# Mutating a minibinder against a Rubrivirga DUF2442 protein

The target, a DUF2442 domain-containing protein from Rubrivirga: MALRTIVSARPAHEGVLHVRFASGEERLFDTRPFQRSDFFQRLADPGYFAQVRVEAGTVTWPEGHDFDPGTVFARGEEVGASAGRAR

The 70-residue starting binder: MSIEDLVKYIIKNLKEHPGLPYLSFKVDKKDADEVIDILEEKYAEEYNFEIRRYESDDDETVFLRVYHRQ

This is the structural model for those sequences.
């Protein structure tokens, strides 16, 4: 069951999304490991990647590619974790 | 791409991503019912999946979410 609803998403840097959940939590979700597959290889194109939007609580691209919020939350890296602890 | 080729494409990609709860596929509205019928009649025993349809941004396509059924 997906307990985390995504409310916004945008490219952070090539292949990585900055996503915000309804809880207020923010994650960096790296799509590059998925881009090695035939299905997700379109995400390697920066122009296509930039067309991401939030639809029904998921991140979605125009040709139908999407990732469920549970996967994004579980695999995403918490925003600011390394910066806050390093100094 | 024929409808049968599209069905085989869907099955192939589901098998390559067992760790995701579903994959979403954009298909022409005119083909969607037949794609669903073939998946449910010819492949559902082997792959145990569930299919949900939802609207896309244009009037000529739909998204099919094909879930790994529990």
């Amino acid at each position: 069951m997906a307990l985390r609803t995504i409310v916004s998403a945008r490219p952070a840097h090539e292949g990585v999304l900055h996503v915000r959940f309804a809880s207020g939590e923010e994650r960096l979700f790296d799509t590059r490991p998925f881009q090695r597959s035939d299905f997700f290889q379109r995400l390697a194109d920066p122009g296509y990647f930039a067309q991401v939007r939030v639809e029904a609580g998921t991140v979605t691209w125009p040709e139908g590619h999407d990732f469920d919020p549970g996967t994004v939350f579980a695999r995403g890296e918490e925003v600011g974790a390394s910066a806050g602890r390093a100094r | 791409m024929s409808i049968e080729d599209l069905v085989k494409y869907i099955i192939k990609n589901l098998k390559e991503h067992p760790g995701l709860p579903y994959l979403s596929f954009k298909v022409d509205k005119k083909d969607a019912d037949e794609v669903i019928d073939i998946l449910e009649e010819k492949y559902a025993e082997e792959y145990n999946f569930e299919i949900r349809r939802y609207e896309s941004d244009d009037d000529e396509t739909v998204f099919l979410r094909v879930y790994h059924r529990q």

The target's site has an aromatic patch, including F34, F39 and F40, beside a strand running from G64 to F67. The binder covers the patch with its first helix, the following loop and its first strand, while its first and third strands meet target G64 and D66.

None of these binders has been made or tested, so all structures and binding effects are predictions. Each trial mutates the best design so far, called the parent.

## Trial 1: S24T

Binder S24, in the first strand, hydrogen-bonds to the backbone of target G64. How does S24T affect binding?

The predicted effect is strongly negative, and no reliable pose emerges. Threonine keeps the hydroxyl, so its extra methyl may be hard to accommodate in this particular parent.

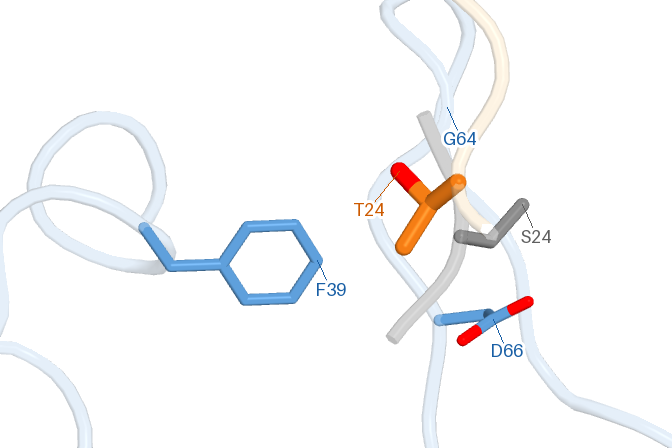
S24T near target F39, G64 and D66, with the old side chain gray, the new one orange and target residues blue. Dashes in these pictures mark polar contacts in a single prediction; some don't hold up in repeat predictions, and the text doesn't count them.

## Trial 2: E55K and F63W

The binder's loop residue E55 only grazes target E55, while its third-strand F63 rests on target G64. With E55K and F63W, is binding tighter or looser?

Far looser, the prediction says, with no convincing placement. Tryptophan may crowd the target's strand, but the charge reversal could also be responsible.

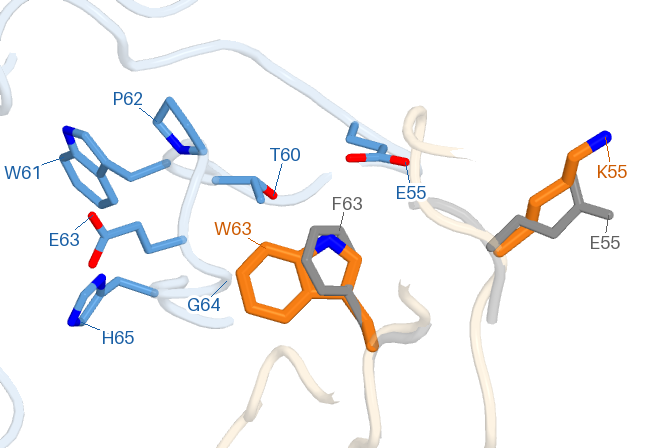
F63W and E55K laid onto the parent's pose, near target E55 and T60 through H65.

## Trial 3: K26N and R65S

Binder K26, in the first strand, hydrogen-bonds to the target's P62 backbone and lies against E63. Binder R65, in the third, forms a salt bridge with target D66. Is K26N with R65S an upgrade or a downgrade?

A steep predicted downgrade, leaving the pose uncertain. Both replacements are short and neutral, and probably cannot reach these partners.

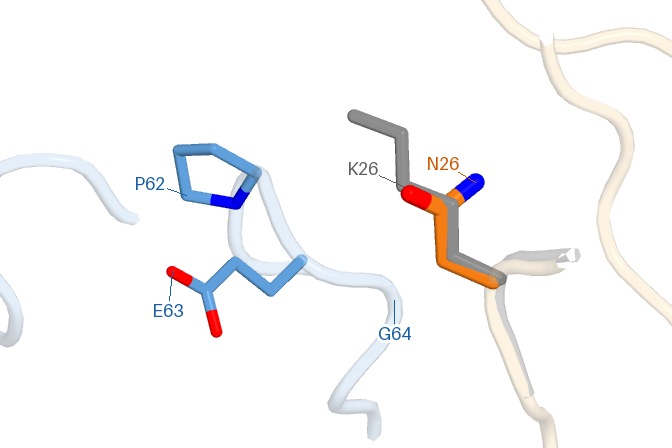
K26N laid onto the parent's pose, near target P62, E63 and G64.

## Trial 4: Y22V and E55F

The binder's first-strand Y22 lies against target D66 and D68 and hydrogen-bonds to D66; binder E55 hardly meets the target. Do Y22V and E55F compromise recognition?

Yes, severely in the model, which finds no dependable pose. Losing tyrosine's broad ring is a plausible cause, though E55F cannot be ruled out.

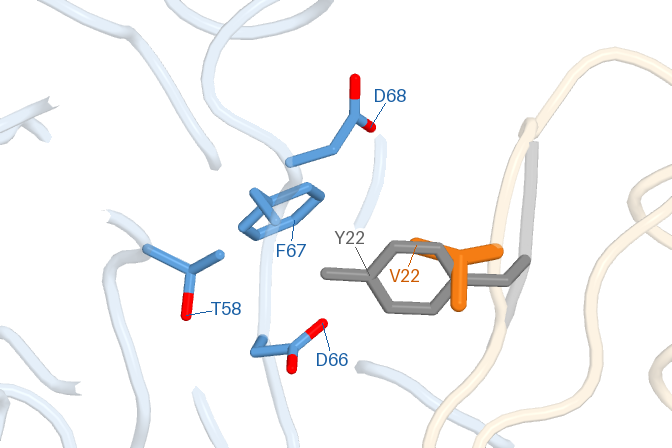
Y22V laid onto the parent's pose, near target T58, D66, F67 and D68.

## Trial 5: D57K

Binder D57, in a loop, forms a salt bridge with target R53 but sits near the like-charged target E55. Does D57K strengthen, weaken or preserve binding?

It strengthens it, by this estimate, and D57K enters the parent. Lysine packs against target E55 and makes a backbone hydrogen bond to it. Binder F63 also reaches that glutamate, and binder K26 reaches target G64. The closer fit seems to outweigh having a positive charge beside target R53.

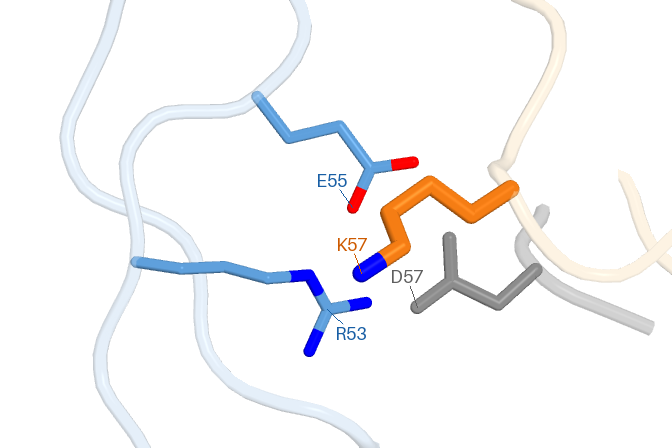
D57K near target R53 and E55.

## Trial 6: E16I

Binder E16, in the first helix, has no stable contact in this parent. What is the impact of E16I?

Negative, most likely. Isoleucine touches target S37, and binder N13 and H17 gain contacts nearby, but binder S24 and K57 lose their hydrogen bonds to target G64 and E55. Gains at one end of the interface may come at the other's expense.

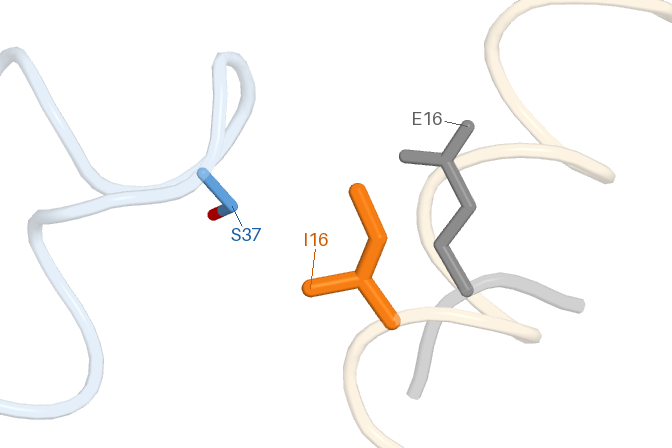
E16I beside target S37.

## Trial 7: L20P and S24Y

The binder's loop residue L20 nestles against target F34, F40 and T71. Binder S24 bonds to target G64 and touches D66. Do L20P and S24Y tighten or loosen binding?

They are predicted to loosen it greatly, and no credible pose remains. Proline constrains the loop and tyrosine is much bulkier than serine; either could spoil the fit.

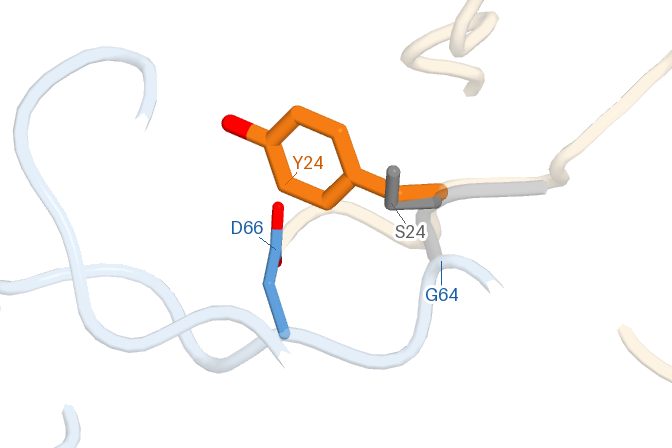
S24Y laid onto the parent's pose, near target G64 and D66.

## Trial 8: E16I and Y67F

Neither binder E16 nor the third-strand Y67 touches the target consistently. Is E16I with Y67F an upgrade or a downgrade?

A predicted downgrade. I16 again meets target S37, and the new phenylalanine finds no lasting partner. Binder K26 and K57 lose their hydrogen bonds to target P62 and E55, suggesting a trade much like that of E16I alone.

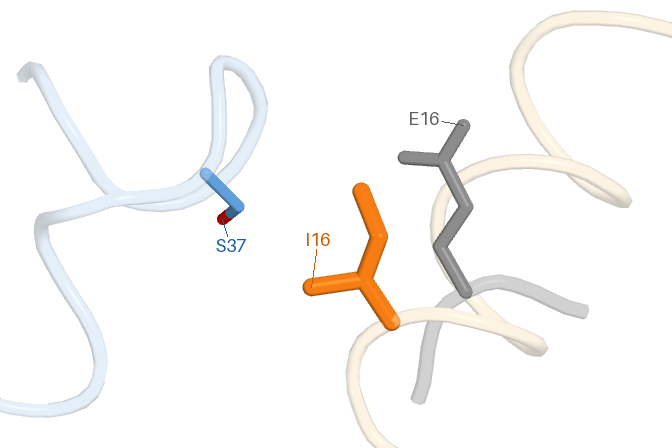
E16I beside target S37.

## Trial 9: R65L

Binder R65 pairs with target D66 and hydrogen-bonds to the target's A56 backbone. Does R65L compromise recognition?

Yes, heavily, according to the model, which cannot place the binder with confidence. Leucine's side chain can make neither interaction, which suggests that arginine is an anchor.

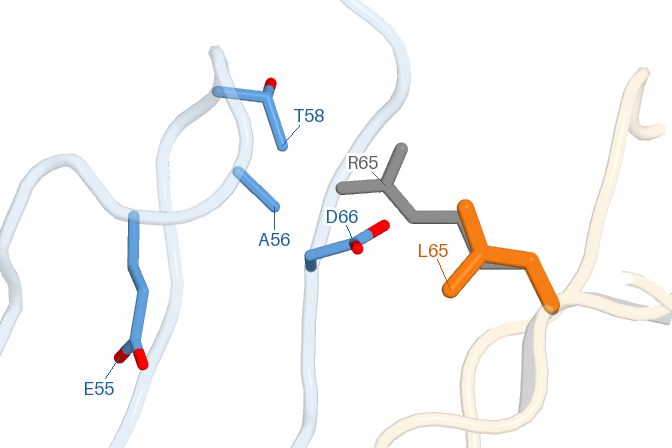
R65L laid onto the parent's pose, near target E55, A56, T58 and D66.

## Trial 10: F63N

Binder F63 lies across target E55, T60 and G64. Does F63N strengthen, weaken or preserve binding?

It weakens it sharply, by this estimate. Asparagine holds no steady contact, and binder K57 loses its grip on target E55. This surface appears to suit a flat, nonpolar ring that also supports the neighboring loop's contacts.

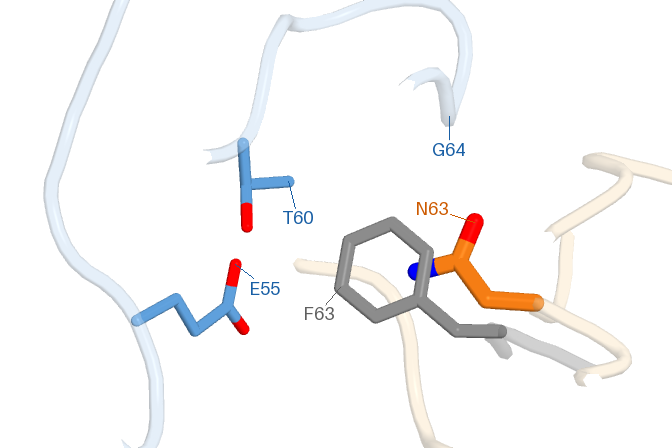
F63N near target E55, T60 and G64.

## Trial 11: K26L

Binder K26 bonds to the target's P62 backbone and runs along E63 and G64. How does K26L affect binding?

Very negatively, most likely, with no trustworthy pose. Leucine offers packing but no side-chain donor, so lysine's reach and charged tip probably matter at this acidic edge.

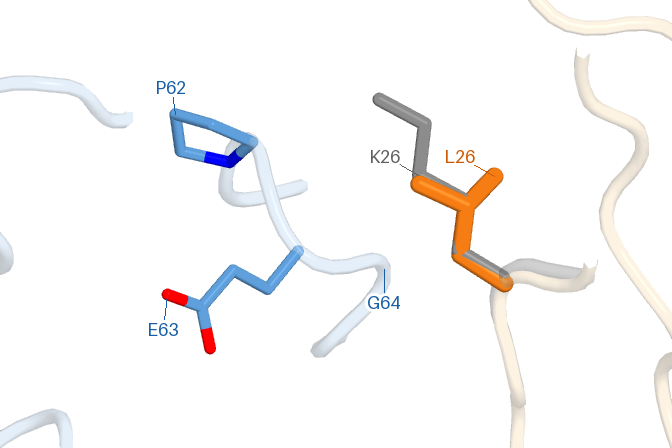
K26L laid onto the parent's pose, near target P62, E63 and G64.

## Trial 12: E16I and G19E

Binder E16 lacks a steady partner, and G19, in the following loop, just brushes target R75. With E16I and G19E, is binding tighter or looser?

Neither: predicted binding is about the same, and the parent stays. E19 forms a salt bridge with target R36 and touches F34, while I16 packs against target R36 and S37. Binder K57 and F63 both let go of target E55, perhaps cancelling the gain.

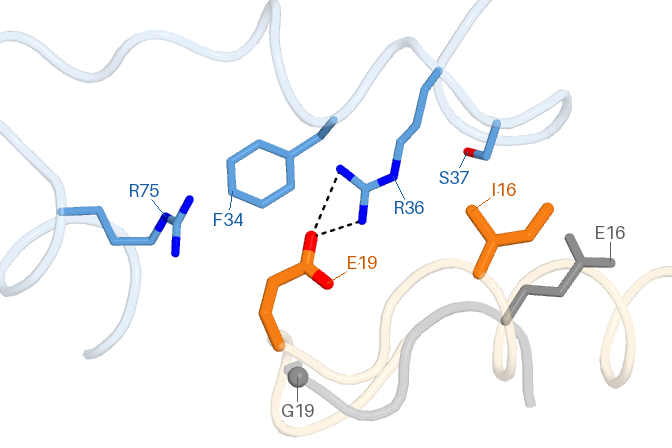
G19E and E16I near target F34, R36, S37 and R75.

## Trial 13: K57E

Binder K57 sits near target R53, packing against target E55 with a backbone hydrogen bond. Is K57E an upgrade or a downgrade?

A sideways move in the prediction, so lysine stays. Glutamate keeps both interactions despite facing a like charge. Side-chain length may matter more here than the sign of the charge.

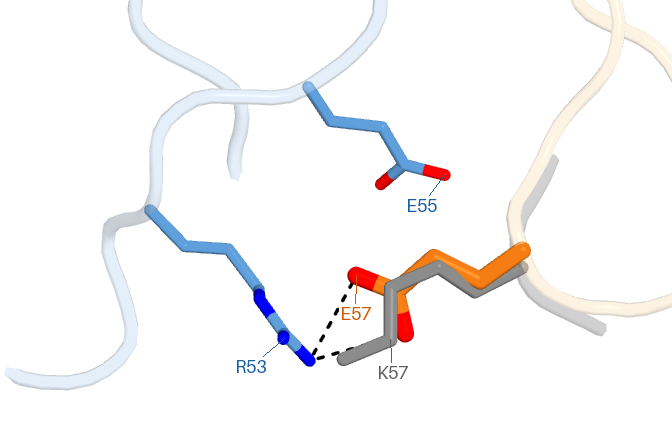
K57E near target R53 and E55.

## Trial 14: S24D

Binder S24 bonds to the target's G64 backbone and touches D66. Does S24D compromise recognition?

Yes, predicted recognition suffers. The binder adopts a different pose, with D24 against target F39 and F40. Aspartate cannot donate serine's hydrogen bond and may be repelled by target D66.

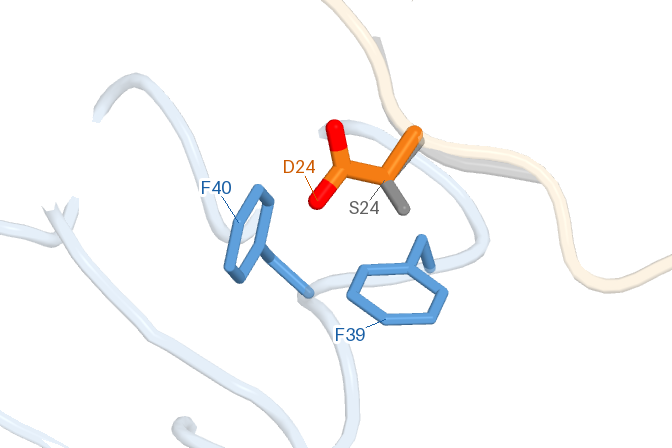
S24D near target F39 and F40, with the old binder laid onto the new pose.

## Trial 15: K57L

Binder K57 lies against target E55, with a backbone hydrogen bond to it, and close to target R53. Does K57L strengthen, weaken or preserve binding?

It weakens it, by this estimate. Leucine keeps the contacts with target E55, although binder S24 loses its bond to target G64. The local contacts do not explain the drop, but a long, polar side chain may better suit these charged surroundings.

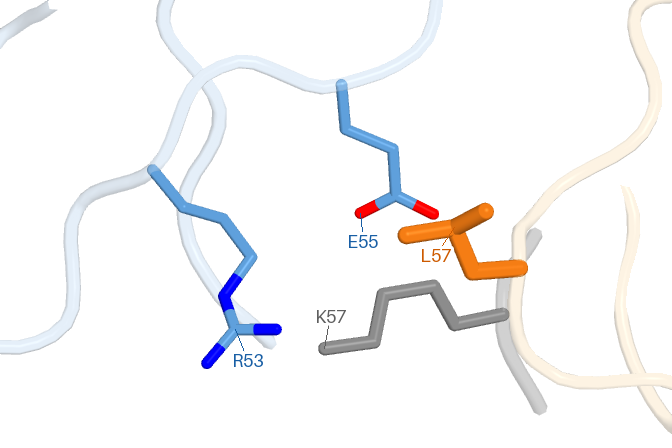
K57L near target R53 and E55.

## Trial 16: S24T and I51V

Binder S24 meets target G64 and D66, while I51, in the second strand, has no stable target contact. What is the impact of S24T with I51V?

Positive, most likely, and both mutations enter the parent. T24 packs against target G64 and hydrogen-bonds to D66, while binder Y22 gives up its bond to that aspartate. Binder L20 gains target F67, and V51 stays off the interface.

S24T alone fared far worse in the starting design. I51V, the inherited D57K or both may let threonine fit; the trials do not separate them.

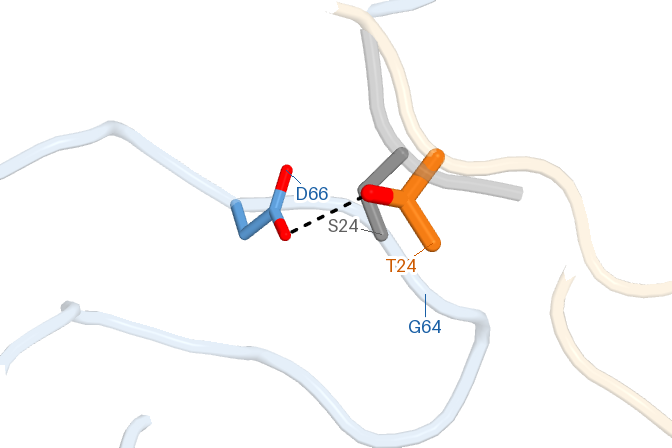
S24T near target G64 and D66.

## Trial 17: L20F and L23F

Binder L20 contacts target F34, F40, F67 and T71, and the first-strand L23 contacts target F39 and F40. Do L20F and L23F tighten or loosen binding?

Binding is predicted to be far looser, with no settled pose. The larger rings may overfill the aromatic patch, though neither is tried alone.

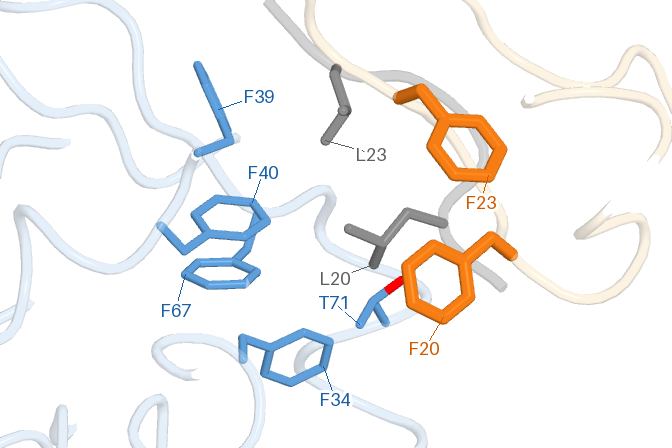
L20F and L23F near target F34, F39, F40, F67 and T71.

## Trial 18: E16I and G19E

Binder E16 still has no steady partner, and G19 only skims target R75. In the parent carrying T24 and V51, is E16I with G19E an upgrade or a downgrade?

A predicted upgrade, and both are kept. E19 forms a salt bridge with target R36 and packs against F34 and R75. I16 lies against target R36 and S37, with a backbone hydrogen bond to R36, and binder H17 also bonds to that arginine. Unlike in trial 12, no contacts are lost elsewhere, which may explain why the same pair now helps.

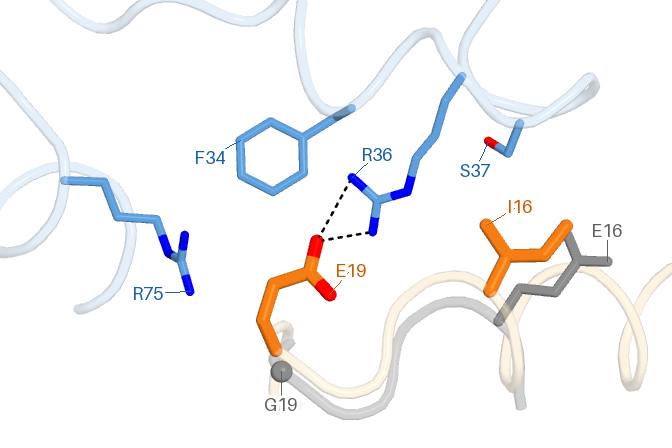
G19E and E16I near target F34, R36, S37 and R75.

## What this target wants from a binder

The best design carries E16I, G19E, S24T, I51V and D57K. It has a confidently modelled interface and is predicted to bind far better than the start.

Its sequence: MSIEDLVKYIIKNLKIHPELPYLTFKVDKKDADEVIDILEEKYAEEYNFEVRRYESKDDETVFLRVYHRQ

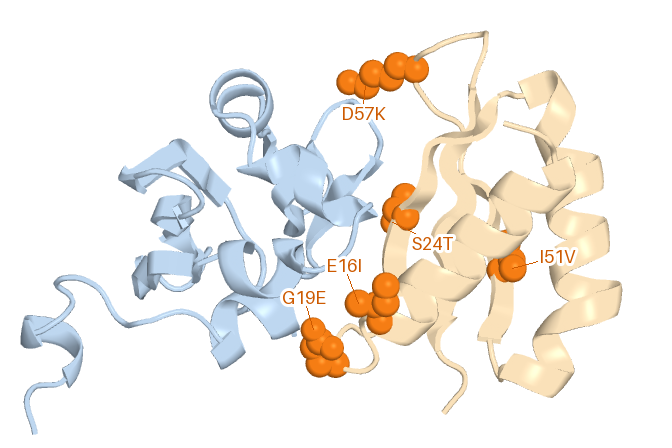
The final complex, with the target pale blue, the binder pale orange and the mutated side chains as orange spheres.

The predictions favor covering the target's aromatic patch with binder Y9, N13, H17, L20, L23 and F25, keeping leucine at 20 and 23. Nearby, binder K12 pairs with target D38, and I16 with E19 engages target R36, a pair that helps only once T24 and V51 are present.

Along the target's strand, they favor a small hydroxyl side chain at binder position 24, tyrosine at 22, phenylalanine at 63, and the long, positive K26 and R65, which reach the target's P62 backbone and D66 respectively. Binder position 57 does best with a long, charged residue of either sign, although K57 has no steady contact in the final complex.

They disfavor leucine at binder positions 26, 57 or 65, asparagine at 63, aspartate at 24 and E16I without G19E. Variants that enlarge the side chains at 20 and 23, or put tyrosine at 24 or tryptophan at 63, also fare poorly, though each involves paired mutations.